Fitting a helical minibinder to a flavodoxin

The site on this flavodoxin from Eubacteriales posed a problem of mixed chemistry. Nonpolar side chains from helices and strands lay among charged residues and loops with exposed backbone groups. A binder covering such a surface has to bury greasy atoms without stranding polar ones away from water. The candidate was a minibinder of 67 residues in three helices.

Target sequence: MEEKSKIAIIYKSKYGTTKKYAGWIAIKLDADLYEISDITSGDLPDYDTIIFGSSLYAEKIRGINFITRNYEKIKNKNIIVFVVGLSENKNSTIDKVIESNFSEDFSNHVKLFYFRGALDYKNLGLLDKIMIKGLKKVLENKRLEELDEYNKFLLKNFYTMIDFTDKNSVIDIVEYVNNLCAKNE

Starting binder sequence: MEFDEDYTPSEREVAREIARELKRLKVSDEDVDRVREVFRFLGGGEIMRRVERLFVEVLREVLEEAR

Here is the predicted structure of the unmutated complex.
Amino acid sequence: MEEKSKIAIIYKSKYGTTKKYAGWIAIKLDADLYEISDITSGDLPDYDTIIFGSSLYAEKIRGINFITRNYEKIKNKNIIVFVVGLSENKNSTIDKVIESNFSEDFSNHVKLFYFRGALDYKNLGLLDKIMIKGLKKVLENKRLEELDEYNKFLLKNFYTMIDFTDKNSVIDIVEYVNNLCAKNE
Amino acid sequence: MEFDEDYTPSEREVAREIARELKRLKVSDEDVDRVREVFRFLGGGEIMRRVERLFVEVLREVLEEAR
């Protein structure tokens, strides 16, 4: 029986969406799964493939320094990053995230995936809550004939979760990693 | 508070409420990008883009007053 390539998935997740994606990927890849506080850079040499997952705030990747500070230790490994963000425009988001978070050298060694997350009112920071409450008031003050069906949907759901997570979106990262492991045979 | 577009009285009242709330926070230029990110996540048509522009204008004015 041939030895399998070792895969670590390391995630940073405040509210659960990144953890959900990391878990789905870990099951499909049979990977070791760590929350970022549960692993140290000393554990990284044990793995052939390192997948780091986190959320975006604007275009900044939370906790990316764990990977970029350790680049010299891991540059000979497969390095994959996935980010969970709000934008529907995946390609322009990926370009901006690369520019904002990685040096040119590091960007040549990393593969980036983007997944859509959720907006969960109870877990939003104060800025986001102010904006959502303000938007709700603007829509409430419009006459009904000015609102489309999506505006009406938002009015009903502002204080709950608006969830665009998609379990099927992880298929692309899983196929990518499996192809990397096949090349080593 | 003056605005680039001709907003309704209701929209202007919400903008003033938001400005008061934002003055209690330590806002930064990064927060402007966050507001755009949230509105684009929510999506929607012209009403949503109009509200996004209004709230970005308010945030920028609050930032300028803090300098």

All structures and outcomes described here were computed, and none was tested by experiment.

In the starting model, the binder's first and third helices lay against the target helix carrying Ile130, Met131, Gly134 and Val138. Its second helix ran past target Tyr57 toward Leu86 and Leu119. Each mutant was made from the running best and compared with it, beginning with this design.

The first mutant, R40S, was expected to be a far stronger binder. Arg40, in the binder's second helix, had only grazed target Arg116. Ser40 sat against target Tyr57 and hydrogen-bonded to the backbone of Ala58. Neighbouring contacts rearranged: binder Asp33 took over from Asp31 in bonding to Tyr57, and binder Glu37 traded its bond to Ala58 for a salt bridge with target Arg62. A small hydroxyl side chain probably let the helix settle against this loop. The mutant became the running best.

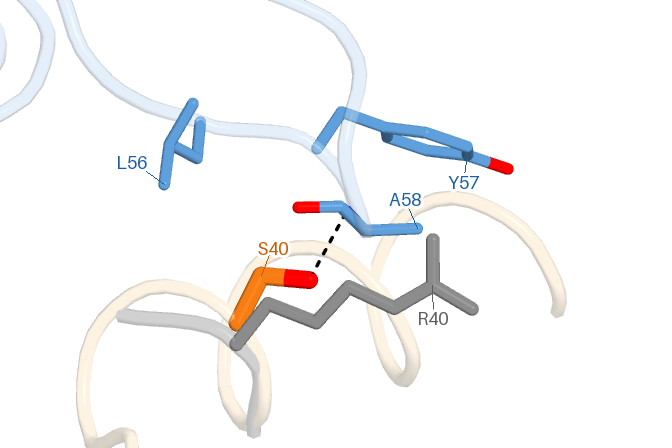
R40S near target Leu56, Tyr57 and Ala58, with the old binder laid onto the new pose, the old side chain gray, the new one orange and target residues blue. Here and below, any dashes link polar atoms that lie close in one sampled model; a bond that most other predictions lack is treated as absent in the text.

With D33S/V38T/F41Q, a far weaker binder was expected, and the substitutions were dropped. Binder Phe41 had occupied a pocket lined by target Tyr15, Val84, Gly85, Leu86, Ala118 and Leu119. Glutamine kept the backbone hydrogen bond to Leu86 and bonded to the Ala118 backbone, but lost the ring's packing. Binder Ser33 lost the bond to target Tyr57, while Thr38 formed one to target Asp128. Emptying the pocket was a plausible cost, though this mutant could not separate the three changes.

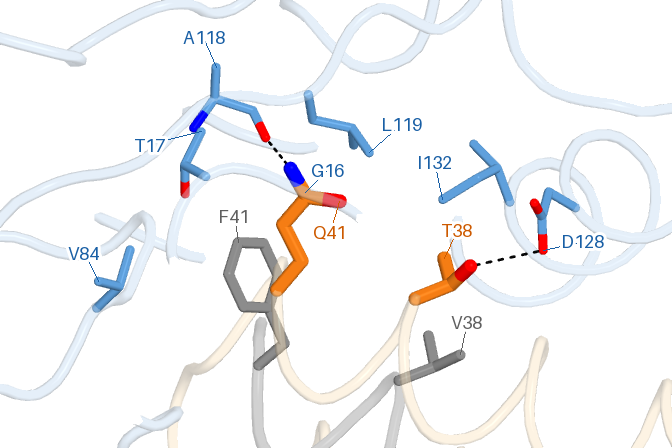
F41Q and V38T with target Val84, Ala118, Leu119, Asp128 and Ile132.

E21D left expected binding about the same. In the binder's first helix, Glu21 had touched target Ile130 and formed a salt bridge with Lys133. The shorter aspartate kept only the Ile130 contact. The bridge apparently added little, as is common for charge pairs near water. The running best kept Glu21.

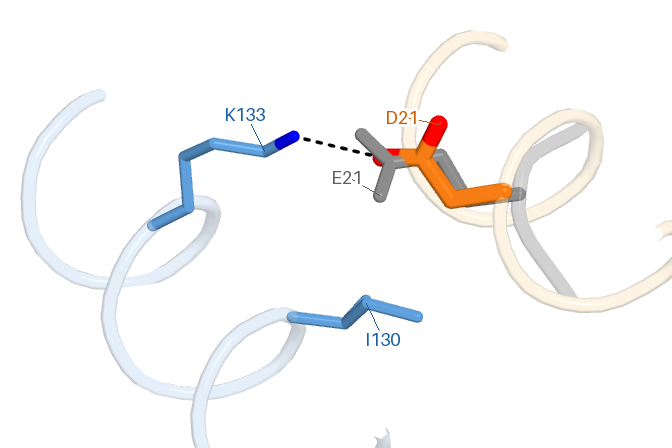
E21D beside target Ile130 and Lys133.

G44P was expected to give neither a stronger nor a weaker binder. Gly44, in the loop after the binder's second helix, had lain at the fringe of target Ser87 and Tyr150, and proline merely brushed Ser87 and Thr93. The more rigid residue seemed tolerated but found no real partner, and it was not retained.

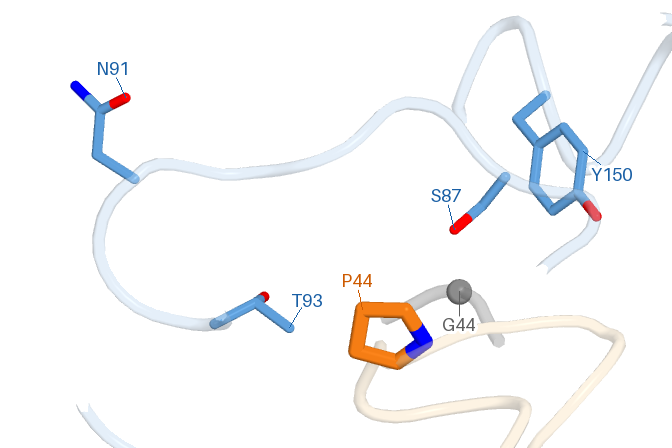
G44P near target Ser87, Asn91, Thr93 and Tyr150.

The mutant V14A/L42N/F55L was expected to be a weaker binder and was set aside. It reduced nonpolar bulk on each binder helix. Ala14 gave up most of valine's contact with target Gly134, Lys137 and Val138. Binder Asn42 lost leucine's contact with target Ile132 and its backbone bond to Tyr150, and binder Leu55 no longer reached Gly134. The binder also shifted on the target, so no single loss could be blamed.

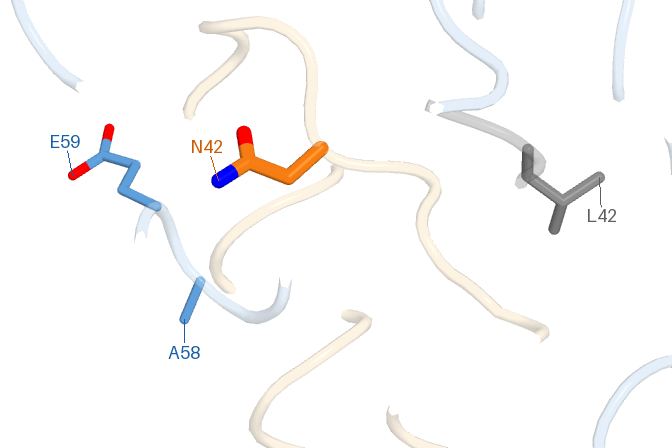
L42N near target Ala58 and Glu59, with the old binder laid onto the new pose.

S40Q alone gave what was expected to be a weaker binder. Glutamine lay along target Leu56, Tyr57 and Ala58, but lacked serine's hydrogen bond to the Ala58 backbone. Being polar was evidently not enough, perhaps because the amide sat too far out from the helix. Ser40 stayed.

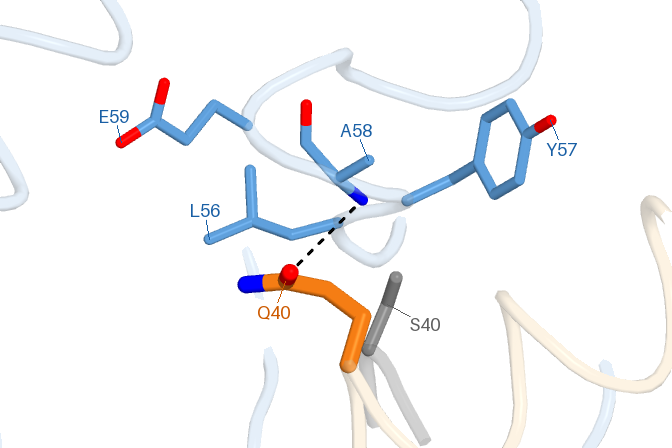
S40Q against target Leu56, Tyr57, Ala58 and Glu59.

For S40L, the expectation was also a weaker binder. Leucine touched target Tyr57 and Ala58, but its side chain could not form a hydrogen bond, and binder Asp33 lost its bond to Tyr57 while Arg36 lost its contact there. Nonpolar bulk appeared to be a poor exchange for serine's close polar fit, and the running best was unchanged.

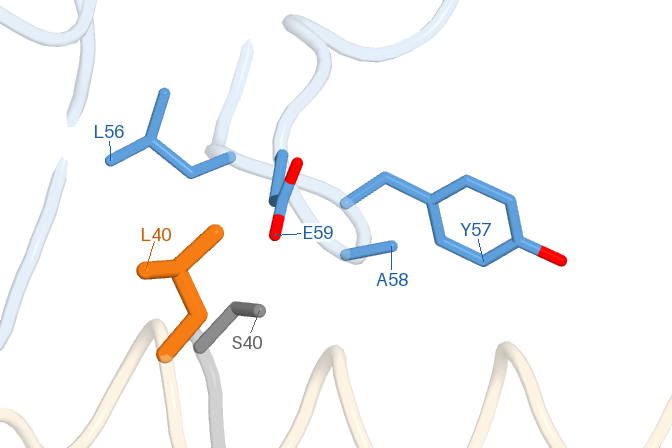
S40L against target Leu56, Tyr57, Ala58 and Glu59.

R34Q/F41M/I47Y was expected to bind more weakly and was not carried forward. Binder Gln34 replaced a salt bridge to target Asp128 with hydrogen bonds to Asp128 and Lys14. Tyr47, in the binder's third helix, gained contact with target Val138, Leu139 and Lys142, while binder Glu11 lost its bridge to Lys142. Binder Met41 kept the backbone bond but packed only against Leu119 in the target pocket. A flexible chain may have filled that space less well than a ring, although its effect was not isolated.

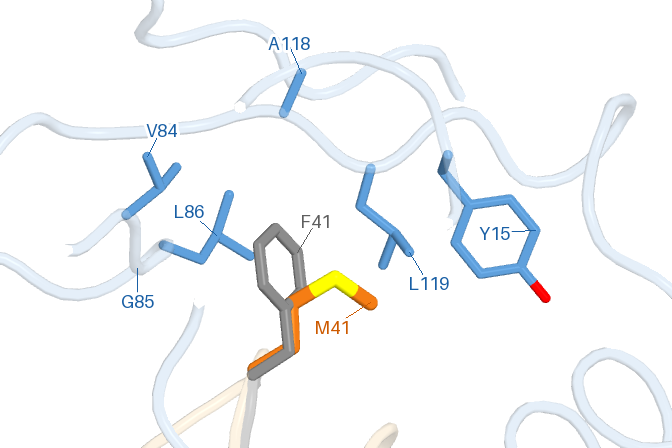
F41M among target Tyr15, Val84, Gly85, Leu86, Ala118 and Leu119.

Combining D31V/S40Q/R50Y produced an expected weaker binder, which was discarded. Binder Tyr50 rested against target Lys142, removing a close pairing of positive charges, while Val31 nearly lost touch with target Leu127. Binder Gln40 again lacked the bond to the target Ala58 backbone. Since S40Q had been unfavorable alone, it could have masked any benefit at position 50.

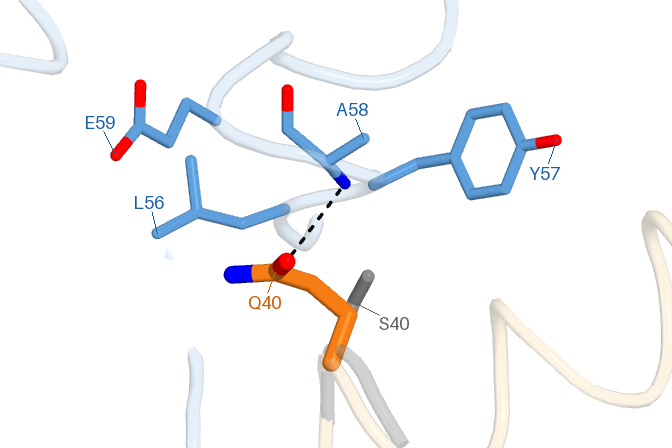
S40Q with target Leu56, Tyr57, Ala58 and Glu59.

E21K/E37R/F41K was expected to be a far weaker binder. The charge reversals at binder positions 21 and 37 broke salt bridges to target Lys133 and Arg62, and put Lys21 near the like charge of target Lys137. Binder Lys41 retained only the backbone bond to target Leu86. Charge suits a largely nonpolar pocket poorly, which probably compounded the electrostatic losses. None of these substitutions was kept.

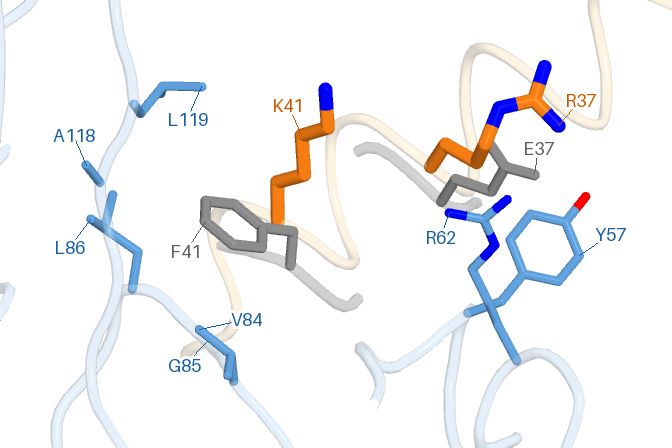
F41K and E37R with target Tyr57, Arg62, Val84, Leu86 and Leu119.

With D4E/R34S/V38L, a stronger binder was expected. In the binder's second helix, Val38 had contacted only target Asp128, whereas leucine also reached Tyr15, Met131 and Ile132. Binder Ser34 gave up the salt bridge to Asp128 but removed a positive charge from beside target Lys14. Binder position 4 made no lasting contact in either form. The added nonpolar burial was a likely contributor, though not a proven one. All three substitutions joined R40S in the new running best.

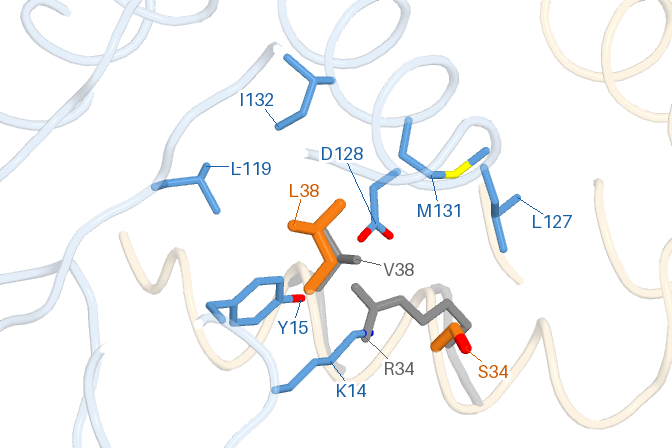
V38L and R34S with target Lys14, Tyr15, Leu127, Asp128, Met131 and Ile132.

E37M was expected to bind about as well as this running best. Binder Glu37 had lain against target Lys14 and Arg62, forming a salt bridge with the latter. Methionine lost the bridge, kept both neighbours and added target Tyr57, so packing may have compensated for charge. Glu37 remained.

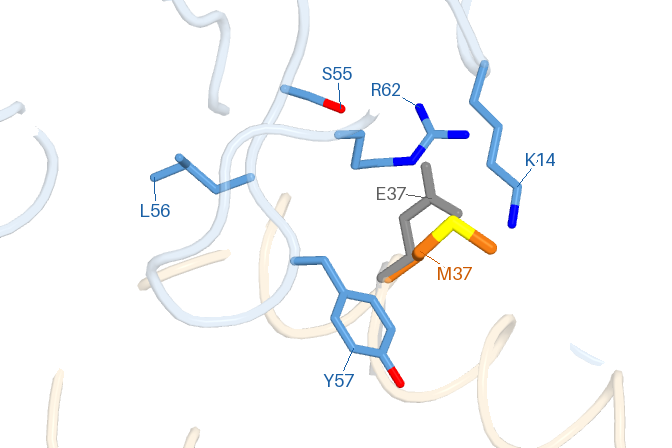
E37M near target Lys14, Tyr57 and Arg62.

The mutant V14S/E21F/S40L was expected to be a weaker binder and was dropped. Binder Ser14 exchanged valine's packing for a hydrogen bond to the backbone of target Gly134. Binder Phe21 still touched target Ile130 but could not pair with Lys133. Leu40 once more cost the binder its bond to target Ala58, in keeping with the result for S40L alone.

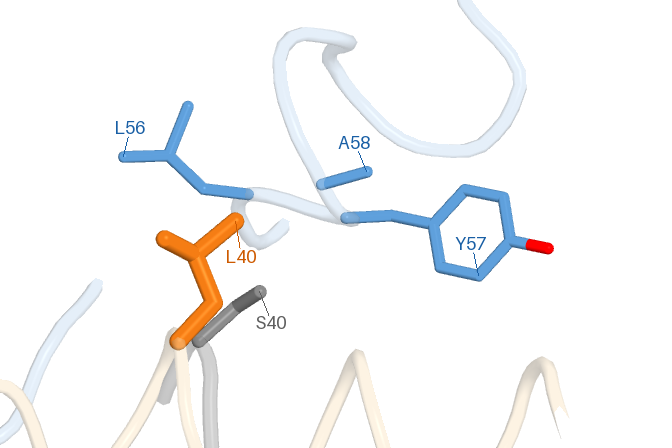
S40L beside target Leu56, Tyr57 and Ala58.

For S10N/E37D/F55K, weaker binding was expected, and the running best stood. Binder Asn10 stayed against target Asn141, and Asp37 formed salt bridges with target Lys14 and Arg62. Binder Lys55 bonded to the backbone of target Met131 but lost phenylalanine's contacts with Leu135 and Val138. The new polar interactions possibly failed to repay the cost of placing a charge on that greasy helix face.

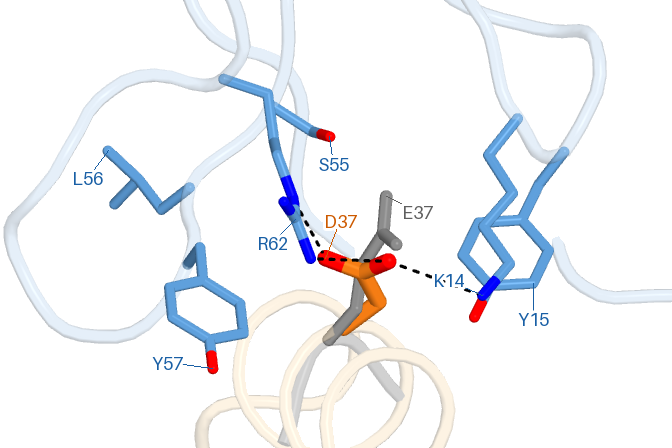
E37D near target Lys14, Tyr15, Tyr57 and Arg62.

On its own, F41Q was expected to make a far weaker binder. Glutamine touched target Tyr15, preserved the backbone bond to Leu86 and added a bond to the Ala118 backbone, but the remaining pocket contacts vanished. Binder Asp33 and Ser40 also lost their bonds to target Tyr57 and Ala58. This mutant isolated the importance of Phe41, which was retained, and suggested that the ring both filled the pocket and positioned its helix.

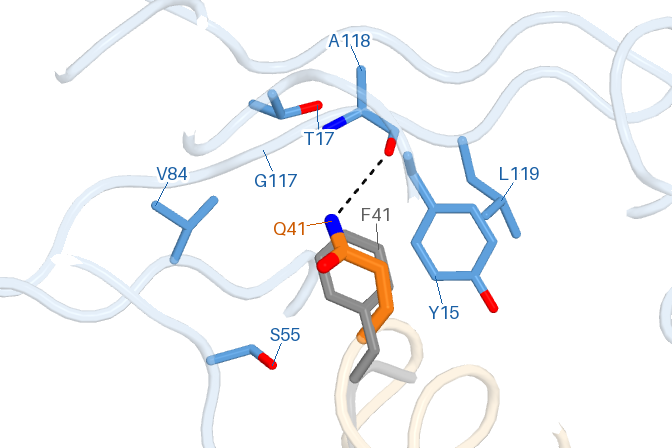
F41Q among target Tyr15, Val84, Gly117, Ala118 and Leu119.

I18V made no appreciable difference to expected binding. The shorter side chain drew back from target Ile130 and Gly134, while nearby binder Leu22 and Leu25 gained contacts with target Ile130 and Leu127, respectively. These neighbours may have made up the loss. The running best kept Ile18.

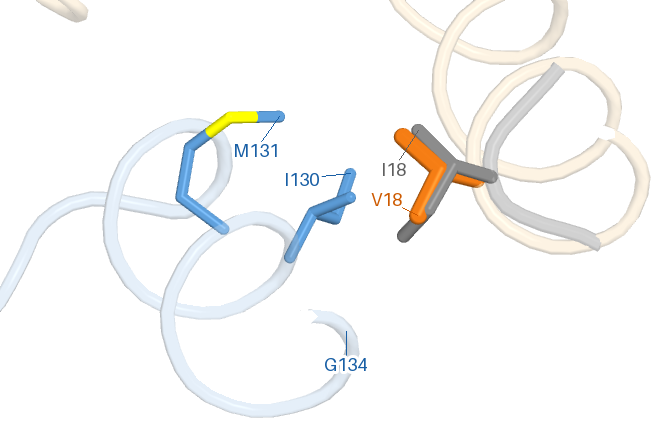
I18V facing target Ile130, Met131 and Gly134.

E11K/L38Y/L42F was expected to be a far weaker binder and was not adopted. Binder Lys11 lost the salt bridge to target Lys142, and along the same helix Ser10 and Val14 lost contacts. Yet binder Tyr38 kept leucine's partners and bonded to the target Asp128 backbone, while Phe42 traded target Ile132 for Leu86, Leu119 and Leu154. The contacts did not clearly explain so large a drop. Charge reversal or crowding by the rings may have loosened the first helix.

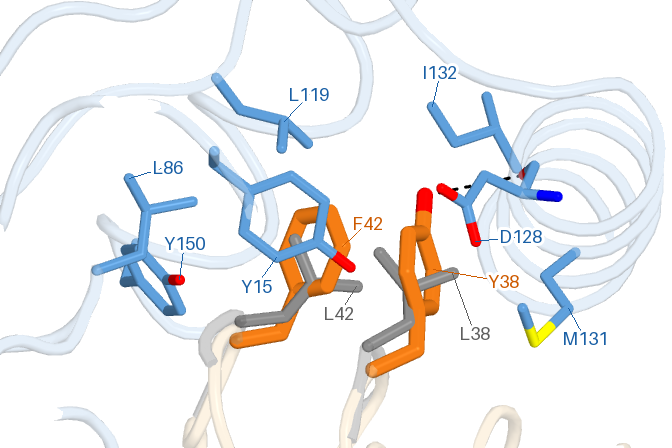
L42F and L38Y with target Tyr15, Leu86, Leu119, Asp128, Ile132 and Tyr150.

The best design overall carried D4E/R34S/V38L/R40S. It was expected to be a far stronger binder than the start, and its interface was predicted with confidence.

Final binder sequence: MEFEEDYTPSEREVAREIARELKRLKVSDEDVDSVRELFSFLGGGEIMRRVERLFVEVLREVLEEAR

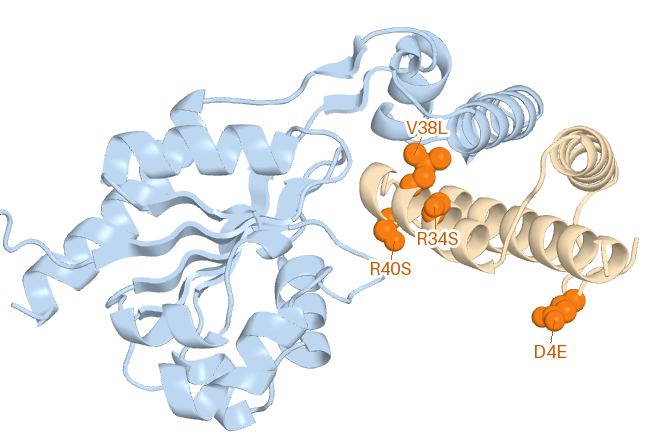
The final complex, with the target pale blue, the binder pale orange and side chains that differ from the start as orange spheres.

The predictions favored a binder anchored by its second helix. Position 41 called for phenylalanine in the target pocket around Tyr15, Leu86 and Leu119, and position 40 for a small serine able to bond to the target Ala58 backbone. With less certainty, because the evidence came from combined substitutions, they favored leucines at binder positions 38 and 42, nonpolar Val14 and Phe55 against the target helix, and Glu11 opposite target Lys142. Binder positions 18, 21, 37 and 44 each tolerated the single substitution tried. The changes to avoid were longer side chains at position 40 and polar or charged replacements for the nonpolar anchors, even when these offered a new hydrogen bond.